# A nanobody against an Alteromonadaceae short-chain dehydrogenase/reductase

A proline in a surface loop marks this site on the target, a short-chain dehydrogenase/reductase (SDR) from Alteromonadaceae. Aromatic side chains from the framework of the binder, a 112-residue nanobody, surround it, while the CDR loops reach a neighboring strand and helix. All structures and effects on binding described here come from computer prediction, not laboratory measurement.

Target sequence: MSADIRLDFSNKRALVIGSEKGIGAAVKHQLLNAGCDVVGTSRTTTDDPSVLPLDLSNAESVDAFIQCIEQDFTFDYLIHNAGIILPEPADMLSADAIKTVCDVNLVSPLKILSAVAGQMKSRKHGKIVGIASIASVVSKPNSVVYSSSKSGFVGALRSLAVELAEYGILVNSVSPGPTSTEMIERWVSDEKQKEIARTIPLKRLACVDDIANVVLFLCSDLNTYITAQNIIVDGGFTST

Starting binder: EVQLVESGGGLVQAGGSLRLSCVASGIKFSSYSGAWYRQPPGNERDWVATIMGNTPFYADSVKGRFTVSRDNAKNTLYLQMNSLEPEDTATYYCWDFKHMIWGQGTLVTVSS

Computed backbone of the complex, before any changes:
Amino acid sequence: MSADIRLDFSNKRALVIGSEKGIGAAVKHQLLNAGCDVVGTSRTTTDDPSVLPLDLSNAESVDAFIQCIEQDFTFDYLIHNAGIILPEPADMLSADAIKTVCDVNLVSPLKILSAVAGQMKSRKHGKIVGIASIASVVSKPNSVVYSSSKSGFVGALRSLAVELAEYGILVNSVSPGPTSTEMIERWVSDEKQKEIARTIPLKRLACVDDIANVVLFLCSDLNTYITAQNIIVDGGFTST
Amino acid sequence: EVQLVESGGGLVQAGGSLRLSCVASGIKFSSYSGAWYRQPPGNERDWVATIMGNTPFYADSVKGRFTVSRDNAKNTLYLQMNSLEPEDTATYYCWDFKHMIWGQGTLVTVSS
């Protein structure tokens, strides 16, 4: 069945952190198609002038980015999508991996959330969606640092939501389950992907649009009362 | 009319230097962000450099040779281009992130 409902984001501006790959790219494309102006970010060079450079592992890059968005922009929506995983056995965690994963997935996002929250609070307007992971609620081997960072990110968004609610600002996280991204398609065999799909009640990996649809709904005018929630979008994976 | 006007282009021999300027009219240029792009003949527009606050970012092809800067008192974005190569031949455009507008471009031709 074709979806005929269109969300209208005309005359709105979104900031999409990590807008050039995976779920972030799907969110950006859907927002643009719905009439929204989008300012994106990417760690790598891009010829798209609406995409600002941002390296979440680099404090100088993050500080420069924050200075820019505080002074030059106002946003109706923030979608925070960037994240990394560096799997390691629990008894062999490297200091470099701990720092990098925590900086990218939690520390730098906190700084960006704070800057955007400040402008939204002063205008009493805005919606924030952070892309977390089901790793925030369930765990698997070799993911101590990743699960810590994503759980911390969900906690940060919940706390921000409670504090900003009196200003009419809604803040939520979306926690995807196994999702077919460009990285998964390149680095995970078809056989392994089918094995993962069998563990999901819906019997398939999510596509990036399954996640982006929820993000757009949470940012839309249809969302008048969902805040401080961690919305699991996983095809039933975590309920079995 | 609101526009960005680039100047300082021209013909220069390889190894030479040029300084491009971009001045806003009808608006105040962004105080905290700006970028330079270039369009080589017959090609698409490529990113060259961005400045955000006091932090510059460069394409790999120009690192160490080009410097982006701004003078907020003069409402001007600059691109200092040193050690120019024939591959740097292009029309150079400035971009203002705040207003999301392009300049009209200035041609740089680097002869061998």

Numbering is sequential along each chain and follows no antibody scheme. Each mutant is made from, and compared with, the template, meaning the best design so far.

## 1. Tyr32 to Ser

Next to the template, the Tyr32 to Ser mutant is predicted to bind about equally well. In CDR1, the tyrosine rests against target Gln67 and Gln71. Serine keeps the Gln71 contact and hydrogen-bonds to target Asp72, while binder Met100 settles against target Ser50. These gains may offset the lost ring. The template stays.

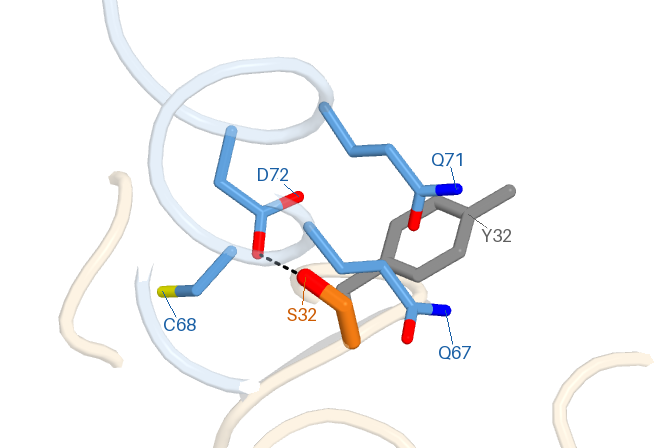
Tyr32 to Ser, with the old side chain gray, the new one orange, and target Gln67, Gln71 and Asp72 blue. Dashes in these pictures mark polar contacts in a single prediction; only those that persist from model to model count as bonds in the text.

## 2. Thr55 to Asn and Phe97 to Trp

Should Thr55 to Asn and Phe97 to Trp be adopted, the target is expected to be held far more weakly. In the template, CDR2 Thr55 grazes target Glu60 and Ala64, and CDR3 Phe97 lies against target Leu52. The mutant cannot be placed reliably, so no contacts explain the loss or assign it to either mutation. Both are dropped.

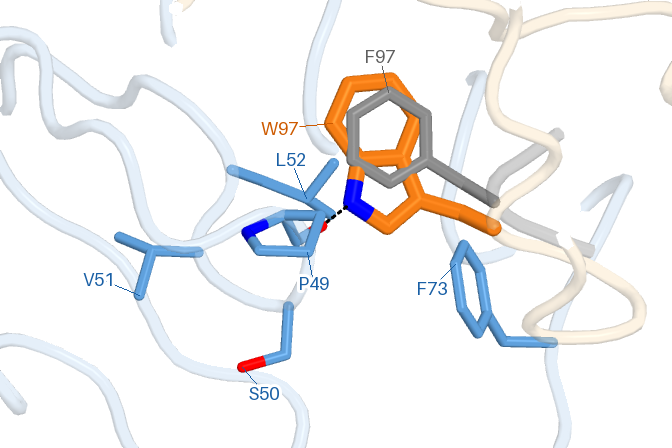
Phe97 to Trp beside target Pro49, Leu52 and Phe73.

## 3. Met100 to Arg

Versus the template, Met100 to Arg binds better in the prediction. The CDR3 methionine only brushes target Arg13 and Ser50. Arginine forms a salt bridge with target Asp37 and a hydrogen bond to the backbone of target Val38, which apparently outweigh the like charge of Arg13 nearby. Binder Phe57 also gains contact with target Ser61. This mutant becomes the template.

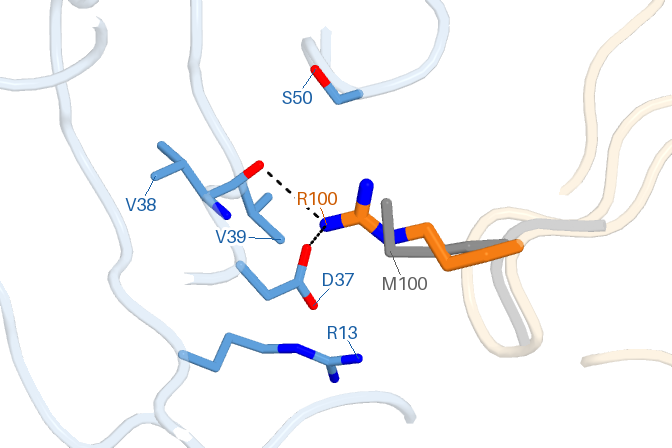
Met100 to Arg beside target Arg13, Asp37 and Val38.

## 4. Thr50 to Asn and Phe97 to Leu

With Thr50 to Asn and Phe97 to Leu, the binder is predicted to hold the target much as before. In CDR2, asparagine meets target Pro53 as threonine does. Leucine keeps target Leu52 and trades target Pro49 for Ser50 and Phe73, suggesting that an aliphatic side chain can serve here, at least in this pairing. Neither mutation is kept.

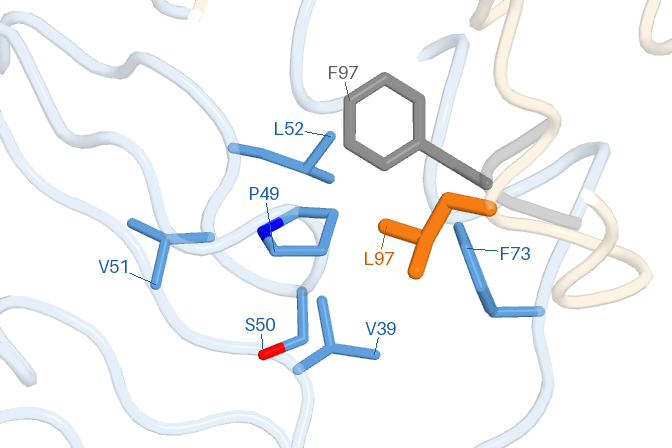
Phe97 to Leu among target Pro49, Ser50, Leu52 and Phe73.

## 5. Phe57 to Leu and Trp95 to Val

Computed binding after Phe57 to Leu and Trp95 to Val is far worse than that of the template. CDR2 Phe57 covers target Pro53 and Ser61, while CDR3 Trp95 lies against target Pro49 and hydrogen-bonds to its backbone. The mutant has no dependable bound structure. Aromatic faces suit proline rings, so losing both is a plausible cause, though their shares cannot be separated. The template stays.

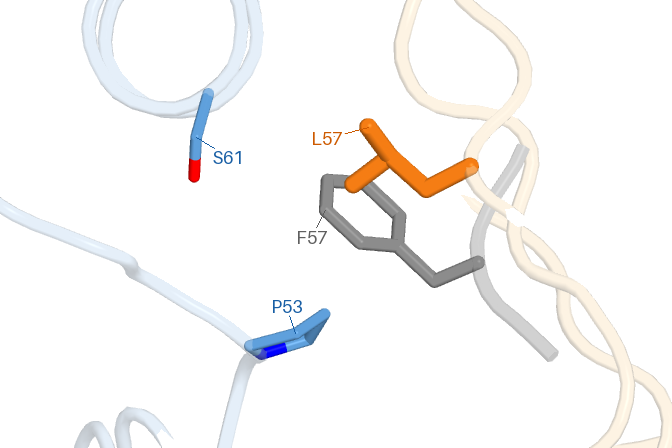
Phe57 to Leu beside target Pro53 and Ser61.

## 6. Thr55 to Val and Phe97 to Tyr

Next to the template, the mutant with Thr55 to Val and Phe97 to Tyr is predicted to bind better. Valine replaces a hydroxyl with a methyl, keeping target Ala64 and adding Glu60 on the helix. Tyrosine touches target Pro49 and Leu52, just as phenylalanine does. Improved nonpolar packing on the helix may contribute, but neither mutation is tested alone. Both are carried forward.

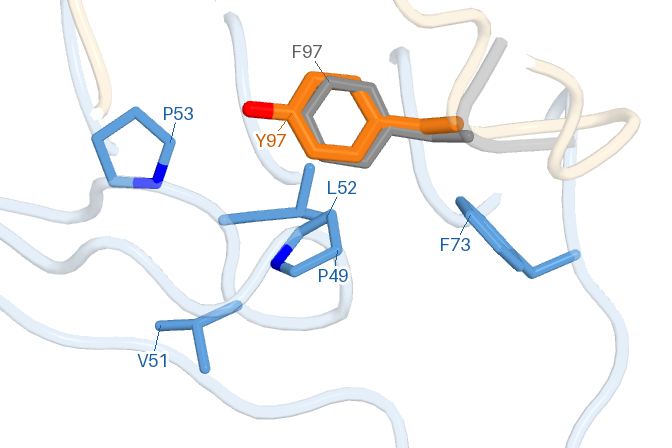
Phe97 to Tyr beside target Pro49 and Leu52.

## 7. Gly53 to Pro

Should Gly53 to Pro be adopted, the target is expected to be held about as tightly. The CDR2 glycine makes no lasting contact, whereas proline reaches target Ala64 and Gln67. The added contact brings no clear benefit, perhaps because proline also constrains the loop. Glycine stays.

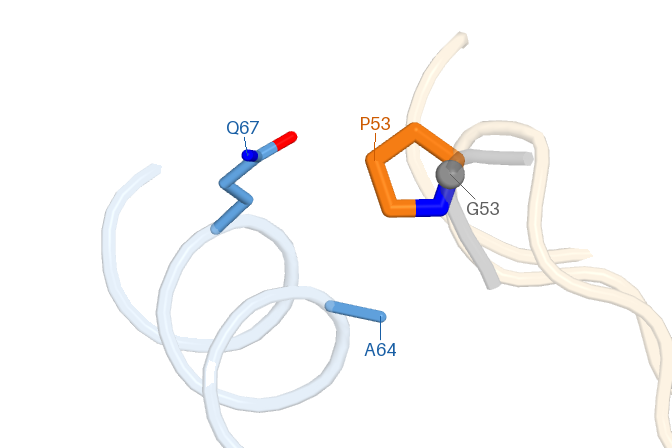
Gly53 to Pro beside target Ala64 and Gln67.

## 8. Phe57 to Leu

Versus the template, Phe57 to Leu alone is modelled to bind worse. Leucine still touches target Pro53 but loses target Ser61, and its branched side chain probably covers the proline less well than a flat ring. Phenylalanine stays.

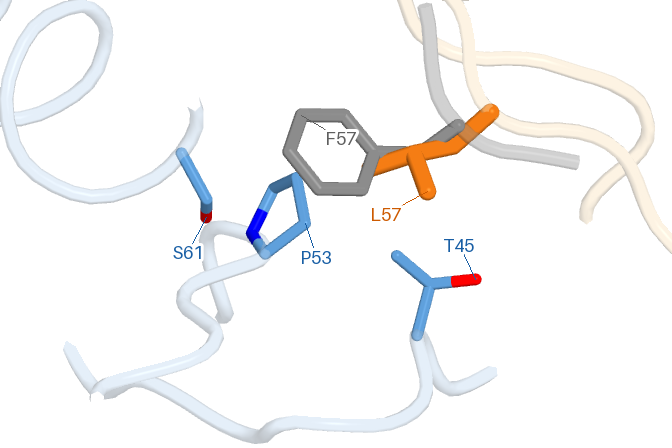
Phe57 to Leu with target Thr45, Pro53 and Ser61.

## 9. Trp95 to Ser

With Trp95 to Ser, the binder is predicted to bind far less avidly. Serine loses the hydrogen bond to target Pro49 and hardly reaches that residue. In the framework, Tyr37 also leaves Pro49, Trp47 loses its backbone hydrogen bond to target Asp47, and Asp46 moves away from that same acid. The tryptophan thus appears to seat this whole target loop, and it is retained.

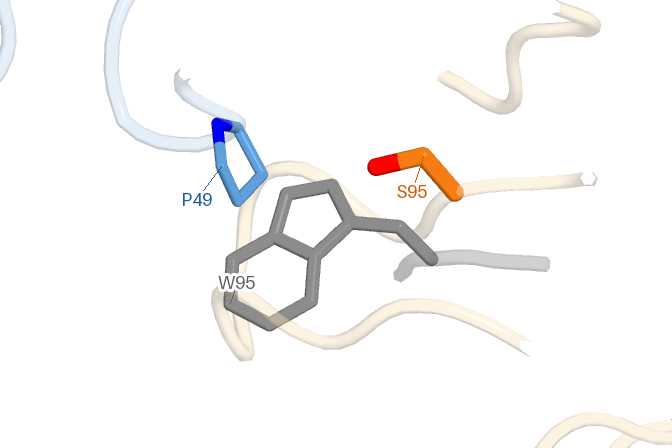
Trp95 to Ser beside target Pro49.

## 10. Tyr32 to Phe and Arg100 to Val

Predicted binding after Tyr32 to Phe and Arg100 to Val is worse than that of the template. Phenylalanine preserves the contacts with target Cys68 and Gln71 and adds Gln67. Valine gives up the salt bridge to target Asp37 and finds no stable partner. The lost bridge is the likelier cause, although the mutations are not separated. Both are dropped.

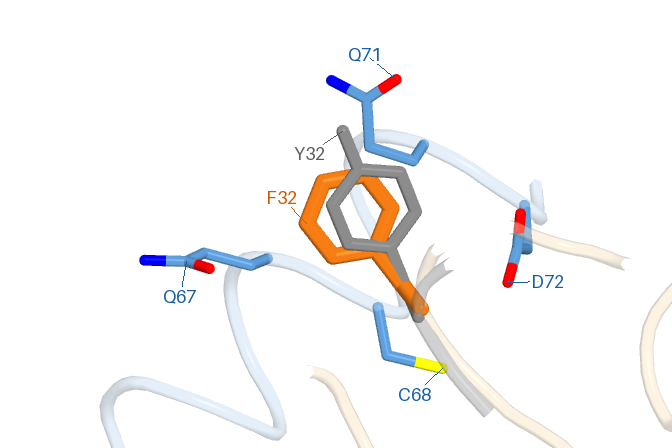
Tyr32 to Phe beside target Gln67, Cys68 and Gln71.

## 11. Tyr32 to Asn

Next to the template, the Tyr32 to Asn mutant is computed to bind about equally well. Asparagine keeps target Cys68 and Gln71 and forms hydrogen bonds with target Gln67, Gln71 and Asp72. Such bonds may do little more than replace those made with water. Tyrosine stays.

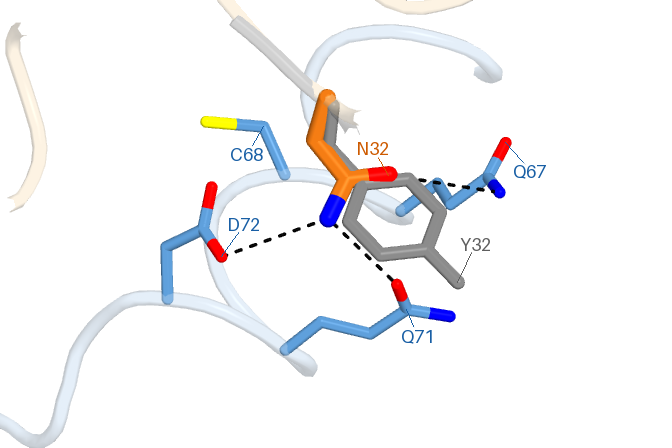
Tyr32 to Asn beside target Gln67, Cys68, Gln71 and Asp72.

## 12. Ser33 to Gly

Should Ser33 to Gly be adopted, the target is expected to be held more weakly. The CDR1 serine hydrogen-bonds to target Asp72, whereas glycine merely skims target Cys68. Binder Tyr32 also loses target Gln71, so the serine may steady the loop as well as supply a hydroxyl. It is retained.

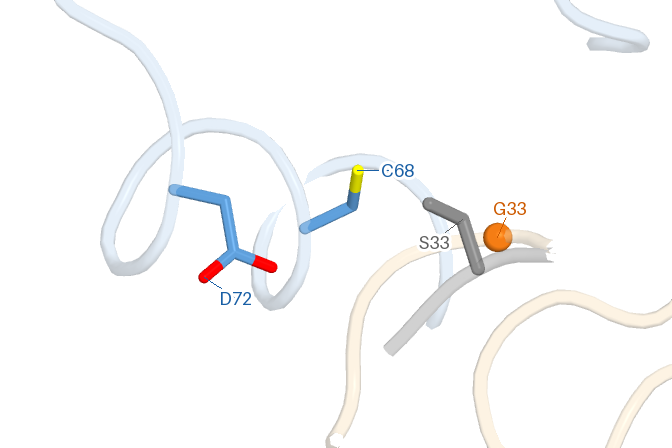
Ser33 to Gly beside target Cys68 and Asp72.

## 13. Tyr97 to Trp

Versus the template, Tyr97 to Trp binds far worse in the prediction. Tryptophan keeps target Pro49 and Leu52, adds Ser50, Val51 and Phe73, and hydrogen-bonds to the Pro49 backbone. These contacts do not explain the loss. Since phenylalanine, leucine and tyrosine are all accommodated, excess bulk is a possible reason, which would also fit mutant 2. Tyrosine stays.

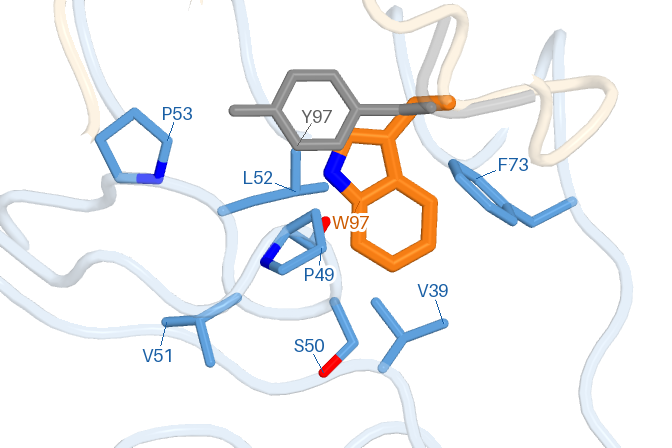
Tyr97 to Trp among target Pro49, Ser50, Val51, Leu52 and Phe73.

## 14. Met52 to Ile

With Met52 to Ile, the binder is predicted to bind more avidly. In CDR2, both side chains touch target Leu52 and Pro53, but isoleucine exchanges target Phe65 and Cys68 for Ala64. Binder Lys98 gains a salt bridge with target Asp72, while binder Phe57 loses target Ser61. The stiffer, branched side chain may seat the binder more favorably for that bridge. This mutant becomes the template.

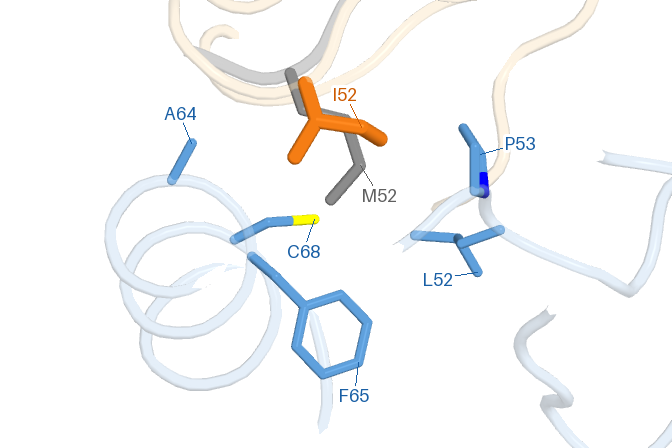
Met52 to Ile among target Leu52, Pro53, Ala64, Phe65 and Cys68.

## 15. Thr50 to Glu and Arg100 to Leu

Modelled binding after Thr50 to Glu and Arg100 to Leu is far worse than that of the template. Thr50 touches target Pro53, and Arg100 engages target Asp37 and Val38. No trustworthy complex emerges for the mutant, so the cause is uncertain. Leucine cannot form the salt bridge, and glutamate brings negative charge toward an already acidic site. Both are dropped.

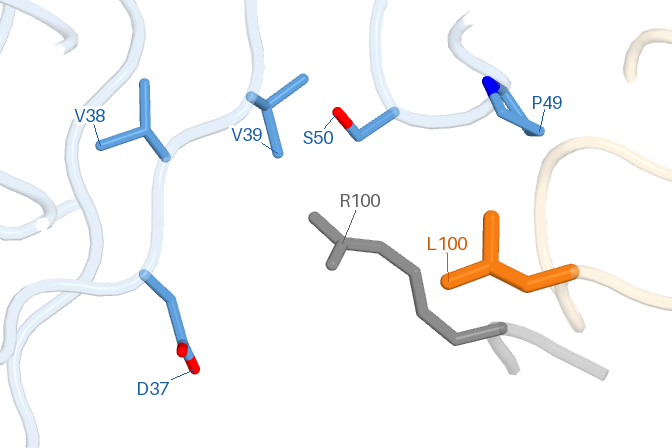
Arg100 to Leu beside target Asp37 and Val38.

## 16. Phe57 to Tyr and Arg100 to Lys

Next to the template, the mutant with Phe57 to Tyr and Arg100 to Lys is predicted to bind about equally well. Tyrosine stays on target Pro53 and adds a hydrogen bond to target Ser61. Lysine, still near target Arg13, keeps the bridge to target Asp37 but loses the bond to Val38. Conserving the ring and the charge seems sufficient, though opposing effects could cancel. The template stays.

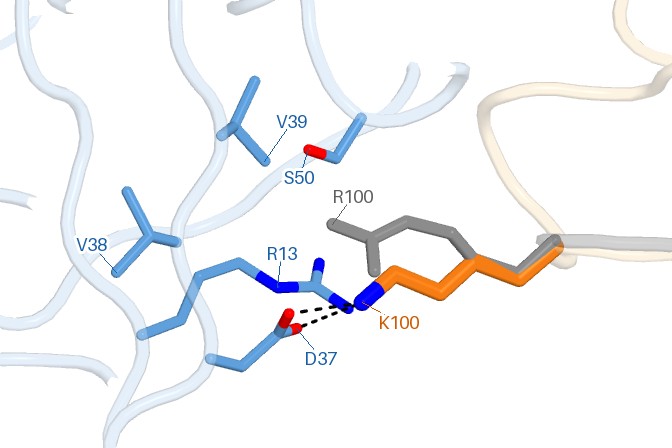
Arg100 to Lys beside target Arg13, Asp37 and Val38.

## The resulting design

The best design is mutant 14, which carries Met52 to Ile, Thr55 to Val, Phe97 to Tyr and Met100 to Arg. It is predicted to bind far better than the starting binder, and its interface is modelled with confidence.

Final binder: EVQLVESGGGLVQAGGSLRLSCVASGIKFSSYSGAWYRQPPGNERDWVATIIGNVPFYADSVKGRFTVSRDNAKNTLYLQMNSLEPEDTATYYCWDYKHRIWGQGTLVTVSS

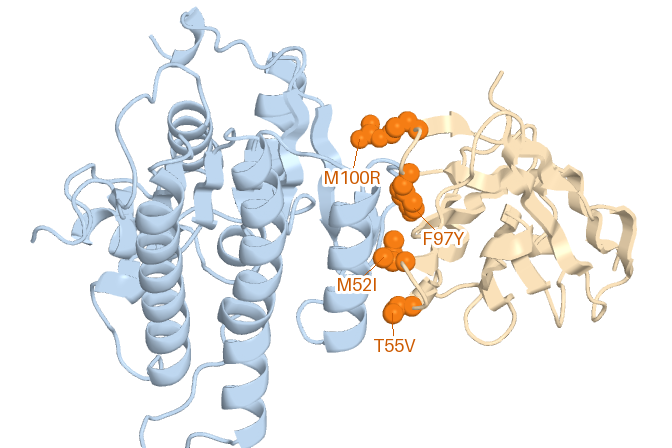
The final complex, with the target pale blue, the binder pale orange and the mutated side chains as orange spheres.

## What this target wants

The predictions favor aromatic cover for the target's prolines: binder Trp95, supported by Tyr37 and Trp102, on target Pro49, and a ring at binder position 57 on target Pro53. They also favor a branched nonpolar side chain, isoleucine, at binder position 52, and Val55 and Tyr97 as a pair.

The target's acids are best met by a long, positive side chain at binder position 100 for Asp37, and by binder Lys98 and Ser30 for Asp72. Serine is preferred to glycine at binder position 33, although its bond to Asp72 is not evident in the final model. Binder position 32 is permissive, accepting tyrosine, serine or asparagine.

The predictions argue against shrinking binder Trp95 or Phe57, against tryptophan at position 97 and, on the evidence of paired mutations only, against a nonpolar residue at 100 or an acid at 50. Extra contacts alone do not ensure better predicted binding.